Mutating a helical minibinder against a Dyella tetratricopeptide repeat protein

The site on this tetratricopeptide repeat protein from Dyella posed a problem in covering mixed chemistry. Leucine, methionine and aromatic side chains lay along its helices, interrupted by polar groups, and a binder had to bury the greasy surface without stranding those groups away from water. All structures and binding effects here were predictions from evaluating modelled complexes, and none was measured.

Target sequence: MNPLAHSCDQTVIDRISALMQTSDSQALAAIDEAIAQWPSDTRLHLLRGAIFGHLARFDEARHALSRAVALDPDFAMARFMLGQLEIQSGHPTDALVVLQPLAEHGQDDAIRLFAAGLIDLLQNRLSTAAKFLRAGLNASPAYPALEPYIHSVLNGIGDAAGKRDSNVSPDLEIDQQANHLLLGDYLRSKH

Starting binder sequence: MSSEKEKKRLILLLRLYFVVFLYNFFMYIFGIDDPEEERKLRERMERDYDEAYEAYLRELEEDDE

In silico complex, binder last:
Amino acid sequence: MNPLAHSCDQTVIDRISALMQTSDSQALAAIDEAIAQWPSDTRLHLLRGAIFGHLARFDEARHALSRAVALDPDFAMARFMLGQLEIQSGHPTDALVVLQPLAEHGQDDAIRLFAAGLIDLLQNRLSTAAKFLRAGLNASPAYPALEPYIHSVLNGIGDAAGKRDSNVSPDLEIDQQANHLLLGDYLRSKH
Amino acid sequence: MSSEKEKKRLILLLRLYFVVFLYNFFMYIFGIDDPEEERKLRERMERDYDEAYEAYLRELEEDDE
């Protein structure tokens, strides 16, 4: 171990992963110990923020993610996650502010296109939001870590824009969405 | 007419999808290769998603009143 290195060794990340399987509090303690040794490793601050966000400890998540962005303002994933956290915690205007720099540095890679799409979505510009999100899914290089989330958001845009079948009641449409997500898993598990 | 209602519905959907975002981030950053670890994490994600979906439905019903 090199305590002067900027980034922790992968065994530290592996240990945090294992602890998360059994105890979120032990994972957080391990992250705090790692940050004491590698205070400039933006991945550790990102992980800390993600775990706090998972636990709905939004103020602590915001502070951790803000730290990651401050350490590396060009770390696109940290800024993107901070934007998602602001949405989750009920602060969509703050999400716009956080996401804007991603969209302003050109819109030719996946995460910048995703950010532009989410900005438009938060401003209720559904058609252009969908176009940006789809462009990001087709961008080269791809950003696979975000794709399942972006596909979900695109599905949600369709539902919120009133793409409901006019022959189906609103209650039935909601039930069909729930059934699609849950029934597929249920039927798969029966075999 | 209900531009603010449409915006709130979209925000609620984004909050629901935060579960999908976080778990896919965890799967990626941790590099889960062991099928049993992947299954455990996926099951945890599905439970959290179901809870978030129930909360989402309750918030939609309250807005209709």
């Amino acid at each position: 171990m090199n305590p002067l290195a900027h980034s922790c060794d992968q065994t530290v990340i592996d240990r945090i992963s294992a602890l998360m399987q059994t105890s979120d509090s032990q994972a957080l303690a391990a992250i705090d110990e790692a940050i004491a040794q590698w205070p400039s490793d933006t991945r550790l601050h990102l992980l800390r923020g993600a775990i706090f966000g998972h636990l709905a400890r939004f103020d602590e998540a915001r502070h951790a993610l803000s730290r990651a962005v401050a350490l590396d303002p060009d770390f696109a994933m940290a800024r993107f996650m901070l934007g998602q956290l602001e949405i989750q915690s009920g602060h969509p205007t703050d999400a716009l502010v956080v996401l804007q720099p991603l969209a302003e540095h050109g819109q030719d890679d996946a995460i910048r296109l995703f950010a532009a799409g989410l900005i438009d979505l938060l401003q209720n510009r559904l058609s252009t939001a969908a176009k940006f999100l789809r462009a990001g899914l087709n961008a080269s290089p791809a950003y696979p870590a975000l794709e399942p989330y972006i596909h979900s958001v695109l599905n949600g845009i369709g539902d919120a824009a009133g793409k409901r079948d006019s022959n189906v009641s609103p209650d039935l449409e909601i039930d069909q969405q729930a059934n699609h997500l849950l029934l597929g898993d249920y039927l798969r598990s029966k075999h | 007419m209900s531009s603010e209602k449409e915006k709130k519905r979209l925000i609620l959907l984004l909050r629901l999808y935060f579960v999908v975002f976080l778990y896919n981030f965890f799967m990626y950053i941790f590099g889960i290769d062991d099928p049993e670890e992947e299954r455990k994490l996926r099951e945890r994600m599905e439970r959290d998603y179901d809870e978030a979906y129930e909360a989402y439905l309750r918030e939609l019903e309250e807005d209709d009143e």

The 65-residue binder laid its first helix along the site, while Arg44 on its second helix formed a salt bridge with target Asp24. Every mutation was in the binder. Each mutant was built on and compared with the baseline, the best design up to that point.

Mutant 1. Leu13→Tyr, Leu14→Tyr and Phe25→Ile were predicted to make a much looser binder than the baseline. The binder moved, and Tyr14 met target Gln88 instead of the nonpolar Ile87, Leu121 and Val153. Ile25 kept target Leu46 and Met81 but lost Ala50 and Met77. Tyr13 gained a hydrogen bond to target Asn179, apparently poor compensation for the lost hydrophobic packing.

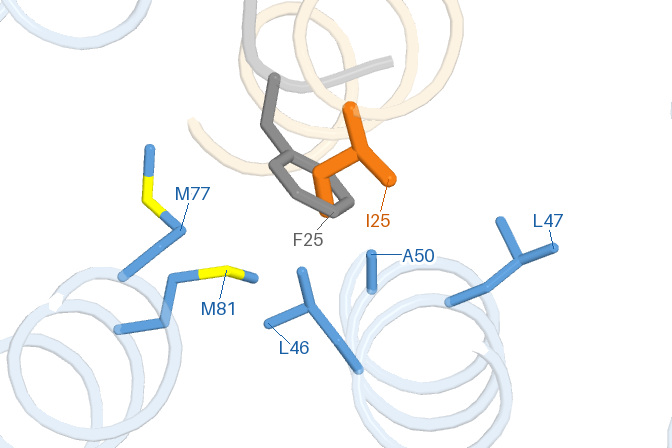
Phe25→Ile beside target Leu46, Leu47, Ala50, Met77 and Met81, with the old side chain gray, the new one orange and target residues blue. Here and below, any dashes link polar atoms that lie close in one sampled model; a bond that most other predictions lack is treated as absent in the text.

Mutant 2. With Leu10→Gln, Leu14→Ile and Phe25→Met present, the binder's modelled hold on the target loosened. Gln10 traded the nonpolar target residues Leu121, Leu126 and Ala160 for a hydrogen bond to the Gln88 backbone. In the displaced binder, Ile14 left leucine's pocket and Met25 reached neither target Met77 nor Met81, suggesting that shape mattered as well as hydrophobicity.

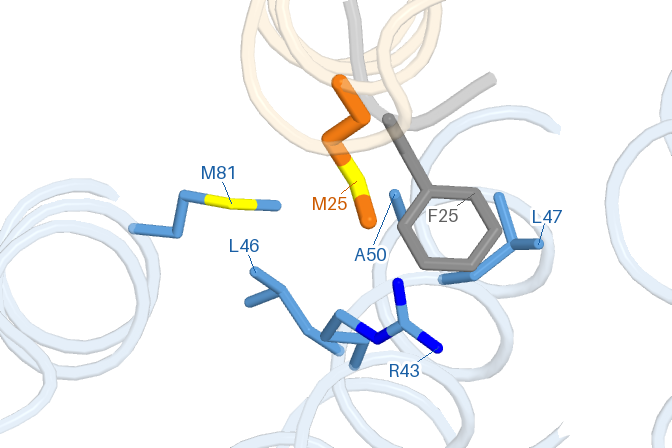
Phe25→Met near target Leu46, Leu47, Ala50 and Met81, with the old binder overlaid on the new pose.

Mutant 3. Once Lys7→Glu and Phe21→Leu were introduced, the predicted interaction weakened sharply, and the binder could not be placed reliably. Lys7 had only grazed the target, whereas Phe21 had sat among target Phe80, Met81, Gln84, Leu146 and Tyr149. Losing that broad ring seemed the likelier cause, although the charge reversal was not tested separately.

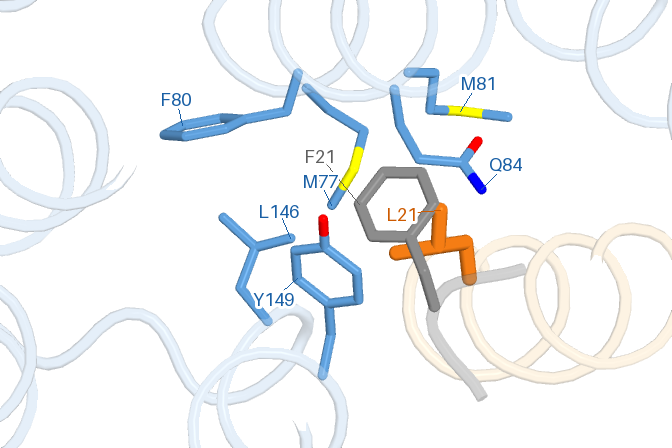
Phe21→Leu among target Phe80, Met81, Gln84, Leu146 and Tyr149.

Mutant 4. Leu13→Ser, Asn24→Met and Phe26→Pro gave what was expected to be a far looser binder, with no dependable binding geometry. Leu13 had covered target Gly156, Asn24 had touched Pro148, and Phe26 had rested against Met20, Ala50, Ile51 and His54. Proline both removed that ring and lacked the backbone NH that a helix uses, so it may have distorted the main binding helix.

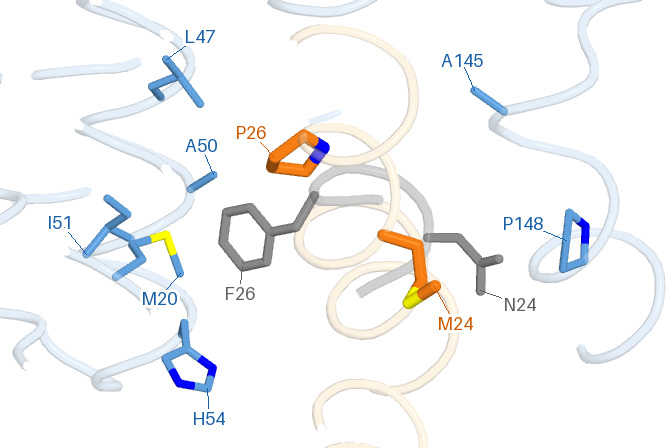
Phe26→Pro and Asn24→Met, overlaid on the earlier pose, near target Met20, Ala50, Ile51 and Pro148.

Mutant 5. When Leu14→Lys and Asp48→Glu were present, the computed hold slackened greatly and the binder's position became uncertain. Asp48→Glu was a conservative change with little contact to target His54 at stake. Lys14, however, put a charge where leucine had nestled against target Ile87, Leu121 and Val153, and stripping water from that charge would probably have been costly.

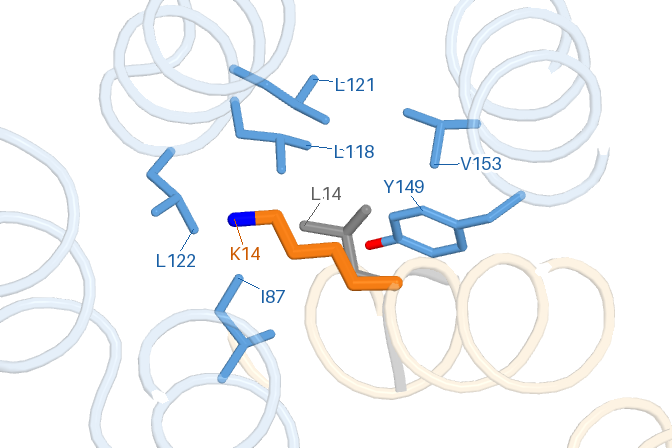
Leu14→Lys, overlaid on the earlier pose, near target Ile87, Leu121 and Val153.

Mutant 6. After Asn24→Gly and Tyr28→Trp were introduced, the predicted interaction strengthened. Tyr28 had reached only target Ala145, but the larger indole also covered Phe75 and Met77. Gly24 gave up the contact with target Pro148, and binder Ile29 came to rest against target Arg43. The extra nonpolar burial was a plausible explanation, though glycine may have helped by making room. Both mutations entered the baseline.

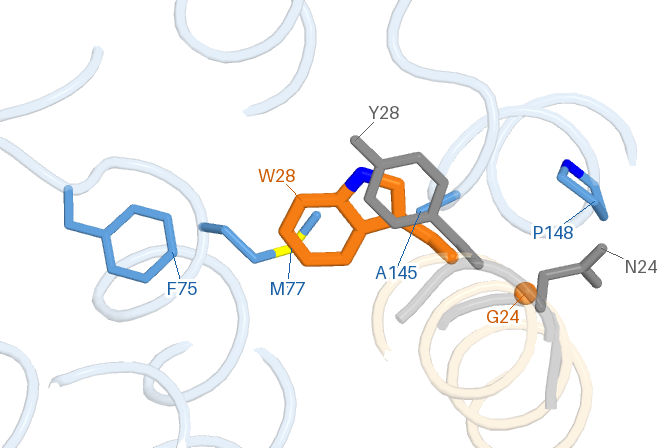
Tyr28→Trp and Asn24→Gly beside target Phe75, Met77, Ala145 and Pro148.

Mutant 7. Val20→Tyr and Tyr49→Leu likely made a looser binder than the new baseline, according to the prediction. Tyr20 left target Pro148 for Tyr149 and Leu182, while Leu49 exchanged target His180 and Leu183 for Tyr186. Binder Leu13, Tyr17 and Phe21 also lost partners, so the bulky ring at position 20 may have disturbed the seating of the helix.

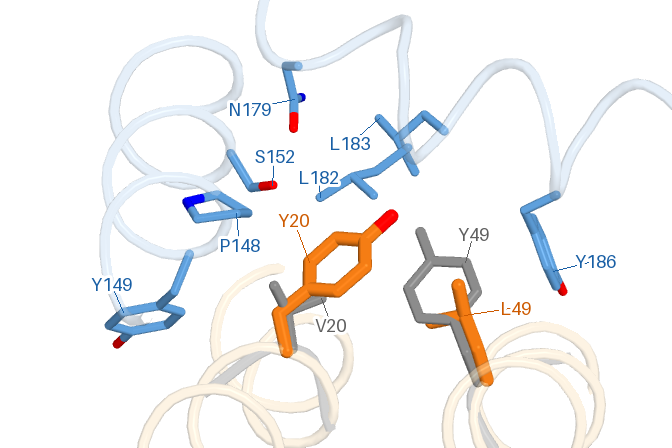
Val20→Tyr and Tyr49→Leu near target Pro148, Tyr149, Leu182, Leu183 and Tyr186.

Mutant 8. With Arg15→Leu, Phe18→His and Phe25→Asn in place, the predicted grip loosened, and the binder adopted a different arrangement altogether. Arg15 had hydrogen-bonded to the target Gln88 backbone, which a leucine side chain could not do; Leu15 instead met target Met77, Tyr143 and Leu146. His18 lay against target Met81 and Gln84. Asn25 abandoned phenylalanine's nonpolar pocket to hydrogen-bond with target Gln84 and Gln88, as might be expected of an amide.

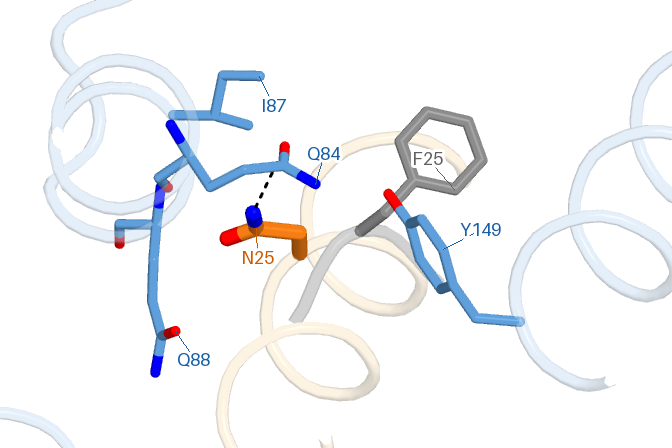
Phe25→Asn near target Gln84, Ile87 and Gln88, with the old binder overlaid on the new pose.

Mutant 9. Once Phe21→Tyr, Leu22→Gln and Phe25→Leu were made, the modelled interaction weakened greatly. Tyr21 kept most of phenylalanine's neighbours but lost target Met77. Gln22 replaced packing against target Ala50 and His54 with a hydrogen bond to the Ala50 backbone. Leu25 retained only target Met81, so an underfilled pocket and added polarity probably both contributed.

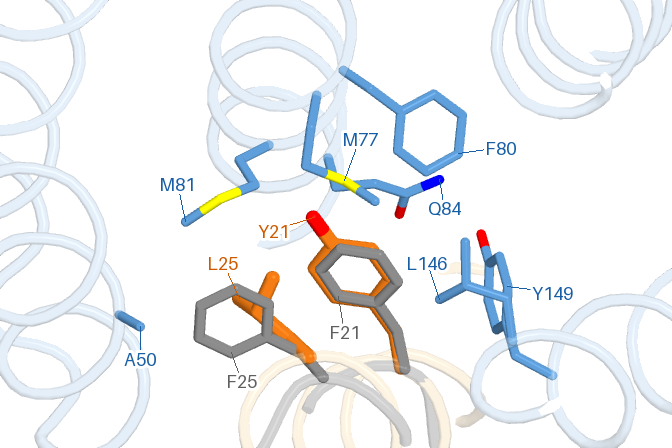
Phe21→Tyr and Phe25→Leu among target Ala50, Met77, Phe80, Met81 and Tyr149.

Mutant 10. Lys7→Val, Leu22→Phe and Tyr53→Leu were predicted to leave the binder much looser than the baseline. Phe22 touched the same target residues as leucine, Ala50 and His54, but the binder slid and lost contacts at its Leu13, Tyr17 and Phe21. Val7 had no lasting partner, and Leu53 lost tyrosine's contact with target His180. Crowding at position 22 was possible, though the contacts did not single out a cause.

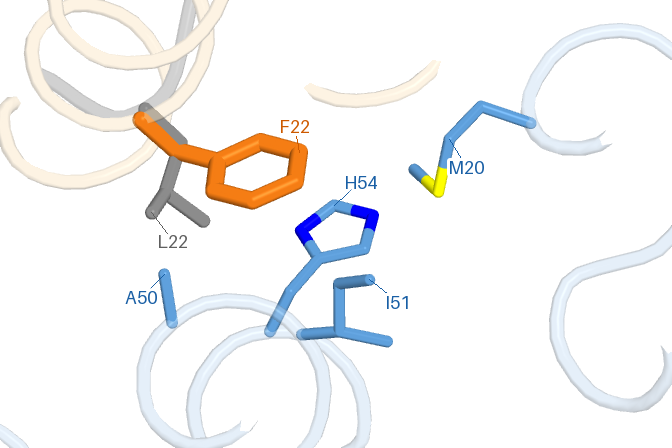
Leu22→Phe beside target Met20, Ala50, Ile51 and His54.

Mutant 11. When Phe21→Trp and Tyr23→Leu were present, the expected hold loosened drastically, and no trustworthy complex emerged. Tyr23 had touched only target Leu187, while Phe21 was enclosed by target Met77, Phe80, Met81, Gln84, Leu146 and Tyr149. Together with the leucine and tyrosine mutants, this suggested a pocket closely fitted to phenylalanine, although position 21 was never changed alone.

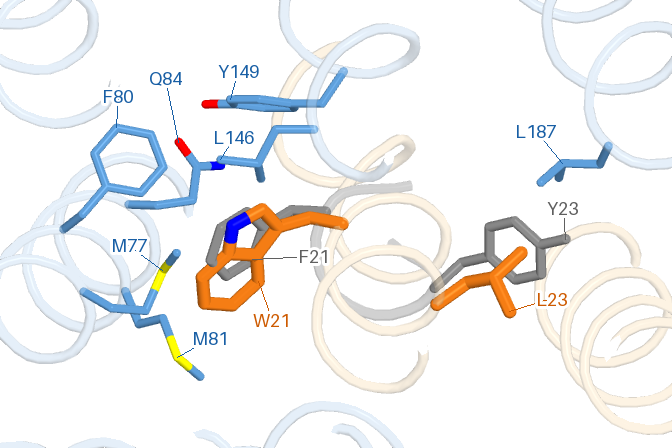
Phe21→Trp and Tyr23→Leu near target Phe80, Met81, Leu146, Tyr149 and Leu187.

Mutant 12. Once Phe25→Tyr was introduced by itself, the predicted interaction weakened severely, leaving the binder without a credible placement. The only addition was a hydroxyl, on a ring that had been surrounded by target Leu46, Ala50, Met77 and Met81. That pocket presumably offered neither room nor a good hydrogen-bonding partner. The earlier substitutions here had lacked the ring, and this one suggested that it also had to stay nonpolar.

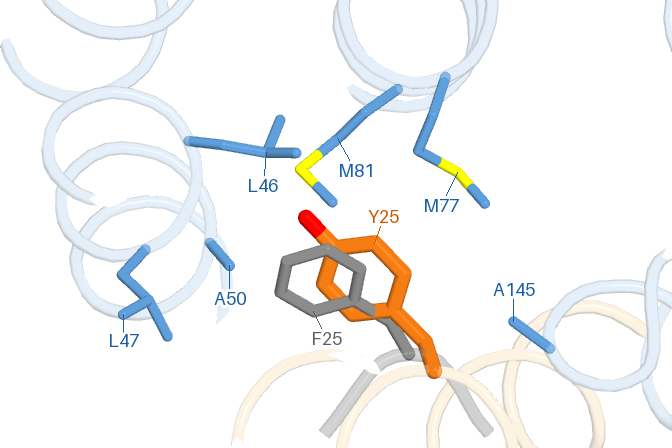
Phe25→Tyr, overlaid on the earlier pose, among target Leu46, Ala50, Met77 and Met81.

Mutant 13. Leu41→Phe and Tyr56→Asp made a far looser binder in the prediction, with its position left in doubt. Leu41 had merely brushed target Met20, and Tyr56 target Gln176, so these contacts did not explain the loss. Both lay on the binder's second helix and may have supported its fold.

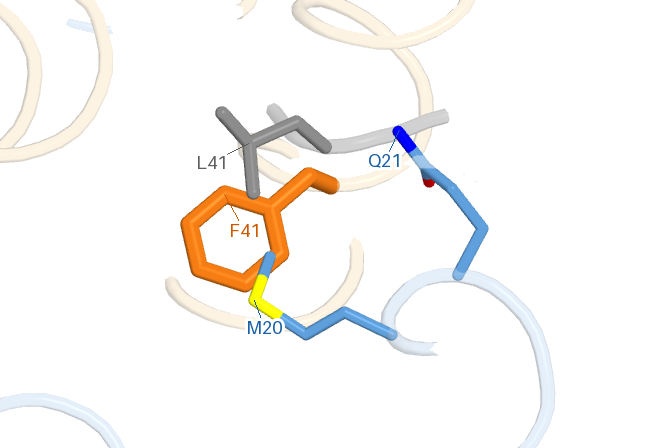
Leu41→Phe, overlaid on the earlier pose, near target Met20 and Gln21.

Mutant 14. With Arg44→Glu and Glu46→Gln present, the predicted hold stayed about the same. Glu44 lost arginine's salt bridge to target Asp24 and its hydrogen bonds to the Met20 backbone and His54. Gln46 lost a salt bridge to target Arg188. The binder settled slightly differently, with new contacts from its Phe18, Leu22 and Phe26. These may have compensated, or the salt bridges may have been worth little in competition with water. The baseline was retained.

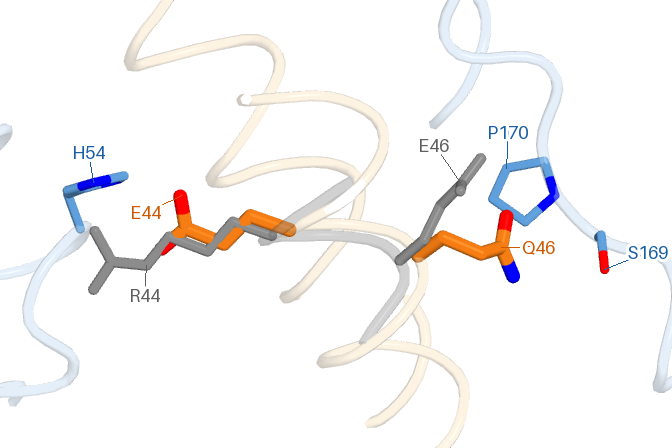
Arg44→Glu and Glu46→Gln near target His54, Ser169 and Pro170, with the old binder overlaid on the new pose.

Mutant 15. After Glu6→Arg was introduced, the computed interaction strengthened. Glutamate had just reached target Asn124, and the longer arginine also skimmed Leu126 and Ala160. Contacts elsewhere were both gained and lost, and Arg6 formed no salt bridge, so the reason was unclear; longer reach or the change in charge may have helped. The mutation joined the baseline.

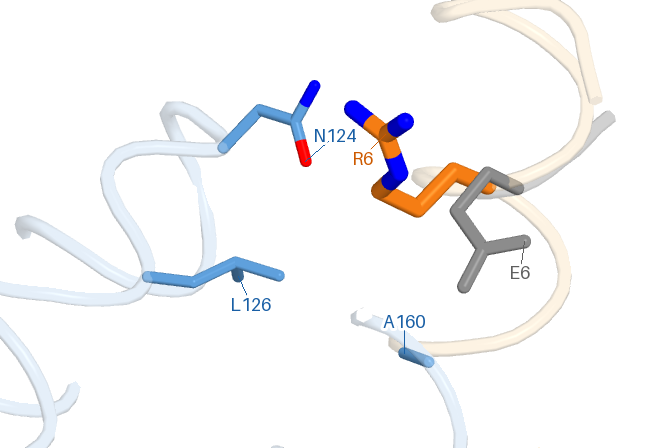
Glu6→Arg beside target Asn124, Leu126 and Ala160.

Mutant 16. Met1→Val, Ile32→Ala and Leu41→Ala were expected to produce a much looser binder, and the model could not settle on a complex. Met1 had no consistent partner, Ile32 had grazed target Ser17, and Leu41 had grazed Met20 and Gln21. Such light contacts did not account for the result. Leu41 had now been replaced by both larger and smaller residues in weaker mutants, hinting at a structural role.

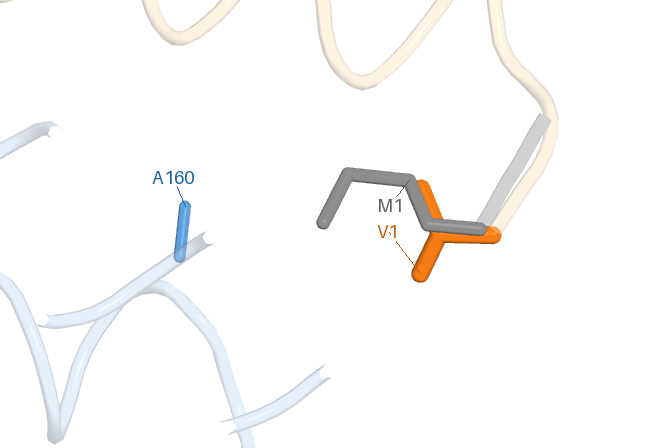
Met1→Val shown with target Ala160.

Mutant 17. With Glu38→Arg in place, the modelled hold was essentially unchanged. Neither side chain engaged the target consistently, and the only gain was between binder Phe18 and target Leu85. The charge at this position probably mattered little, and the mutation was not kept.

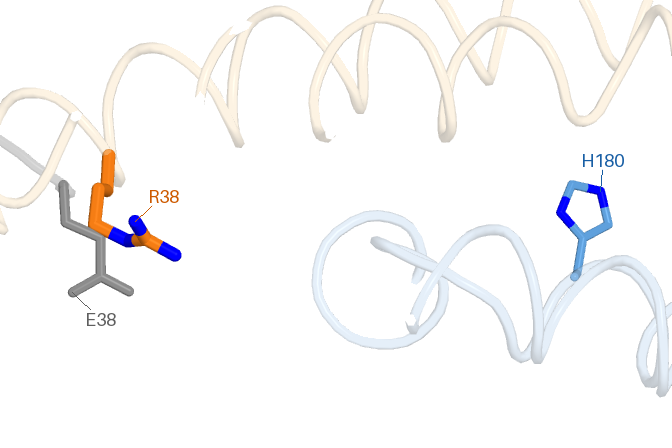
Glu38→Arg shown with target His180.

Mutant 18. Once Leu10→Ile, Val20→Ile and Met27→Lys were introduced, the predicted interaction strengthened. Ile10 kept target Leu121 but released Leu126 and Ala160, while binder Arg6 settled against Leu126. Ile20 kept target Pro148 and Tyr149 but lost Leu183, and Lys27 gave up methionine's faint contact with target Ala145. Binder Phe21 and Leu22 regained target Met77 and Ala50, respectively, so the helix may have seated better. No single mutation could be credited, and all three were kept.

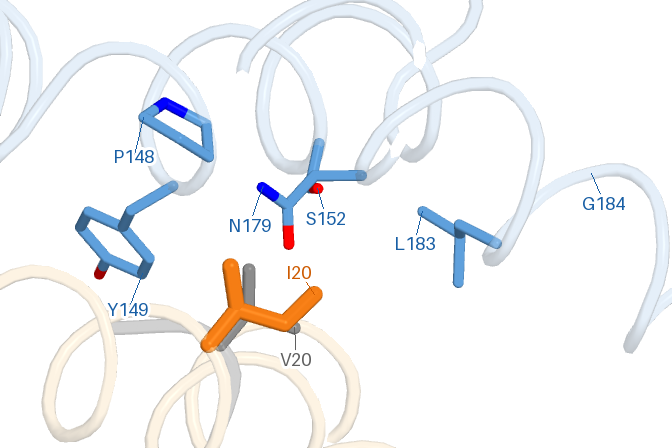
Val20→Ile beside target Pro148, Tyr149, Ser152 and Leu183.

The best design overall was mutant 18, carrying Glu6→Arg, Leu10→Ile, Val20→Ile, Asn24→Gly, Met27→Lys and Tyr28→Trp. It was predicted to bind far better than the starting design, with a confidently modelled interface.

Final binder sequence: MSSEKRKKRIILLLRLYFVIFLYGFFKWIFGIDDPEEERKLRERMERDYDEAYEAYLRELEEDDE

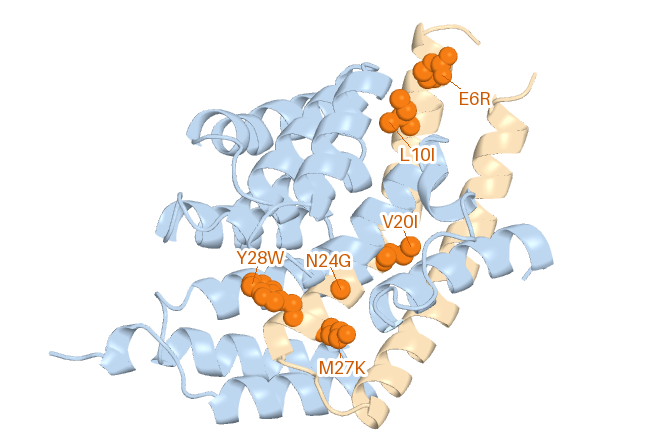
The whole final complex, with the target pale blue, the binder pale orange and side chains that differ from the start shown as orange spheres.

The predictions favored a continuous hydrophobic face on the binder's first helix. Phenylalanine at 25, against target Leu46, Leu47, Ala50, Met77 and Met81, had the most direct support. Grouped mutations also pointed to phenylalanine at 21, against target Phe80, Leu146 and Tyr149, and leucine at 14, against target Ile87, Leu121 and Val153. Binder Leu13, Phe18, Leu22, Phe26 and Phe30 extended this face, while Arg15 and Tyr17 hydrogen-bonded to the target backbone.

Predicted gains came around that core: tryptophan at 28, over target Phe75 and Met77, paired with glycine at 24; arginine at 6, near target Asn124 and Leu126; and isoleucines at 10 and 20 together with lysine at 27. The predictions argued against polar groups or altered shapes in the core pockets, proline in the binding helix, and possibly extra rings at 20 or 22. Replacing lightly contacting hydrophobic residues such as Leu41 also looked risky, whereas the charges at 38, 44 and 46 appeared negotiable.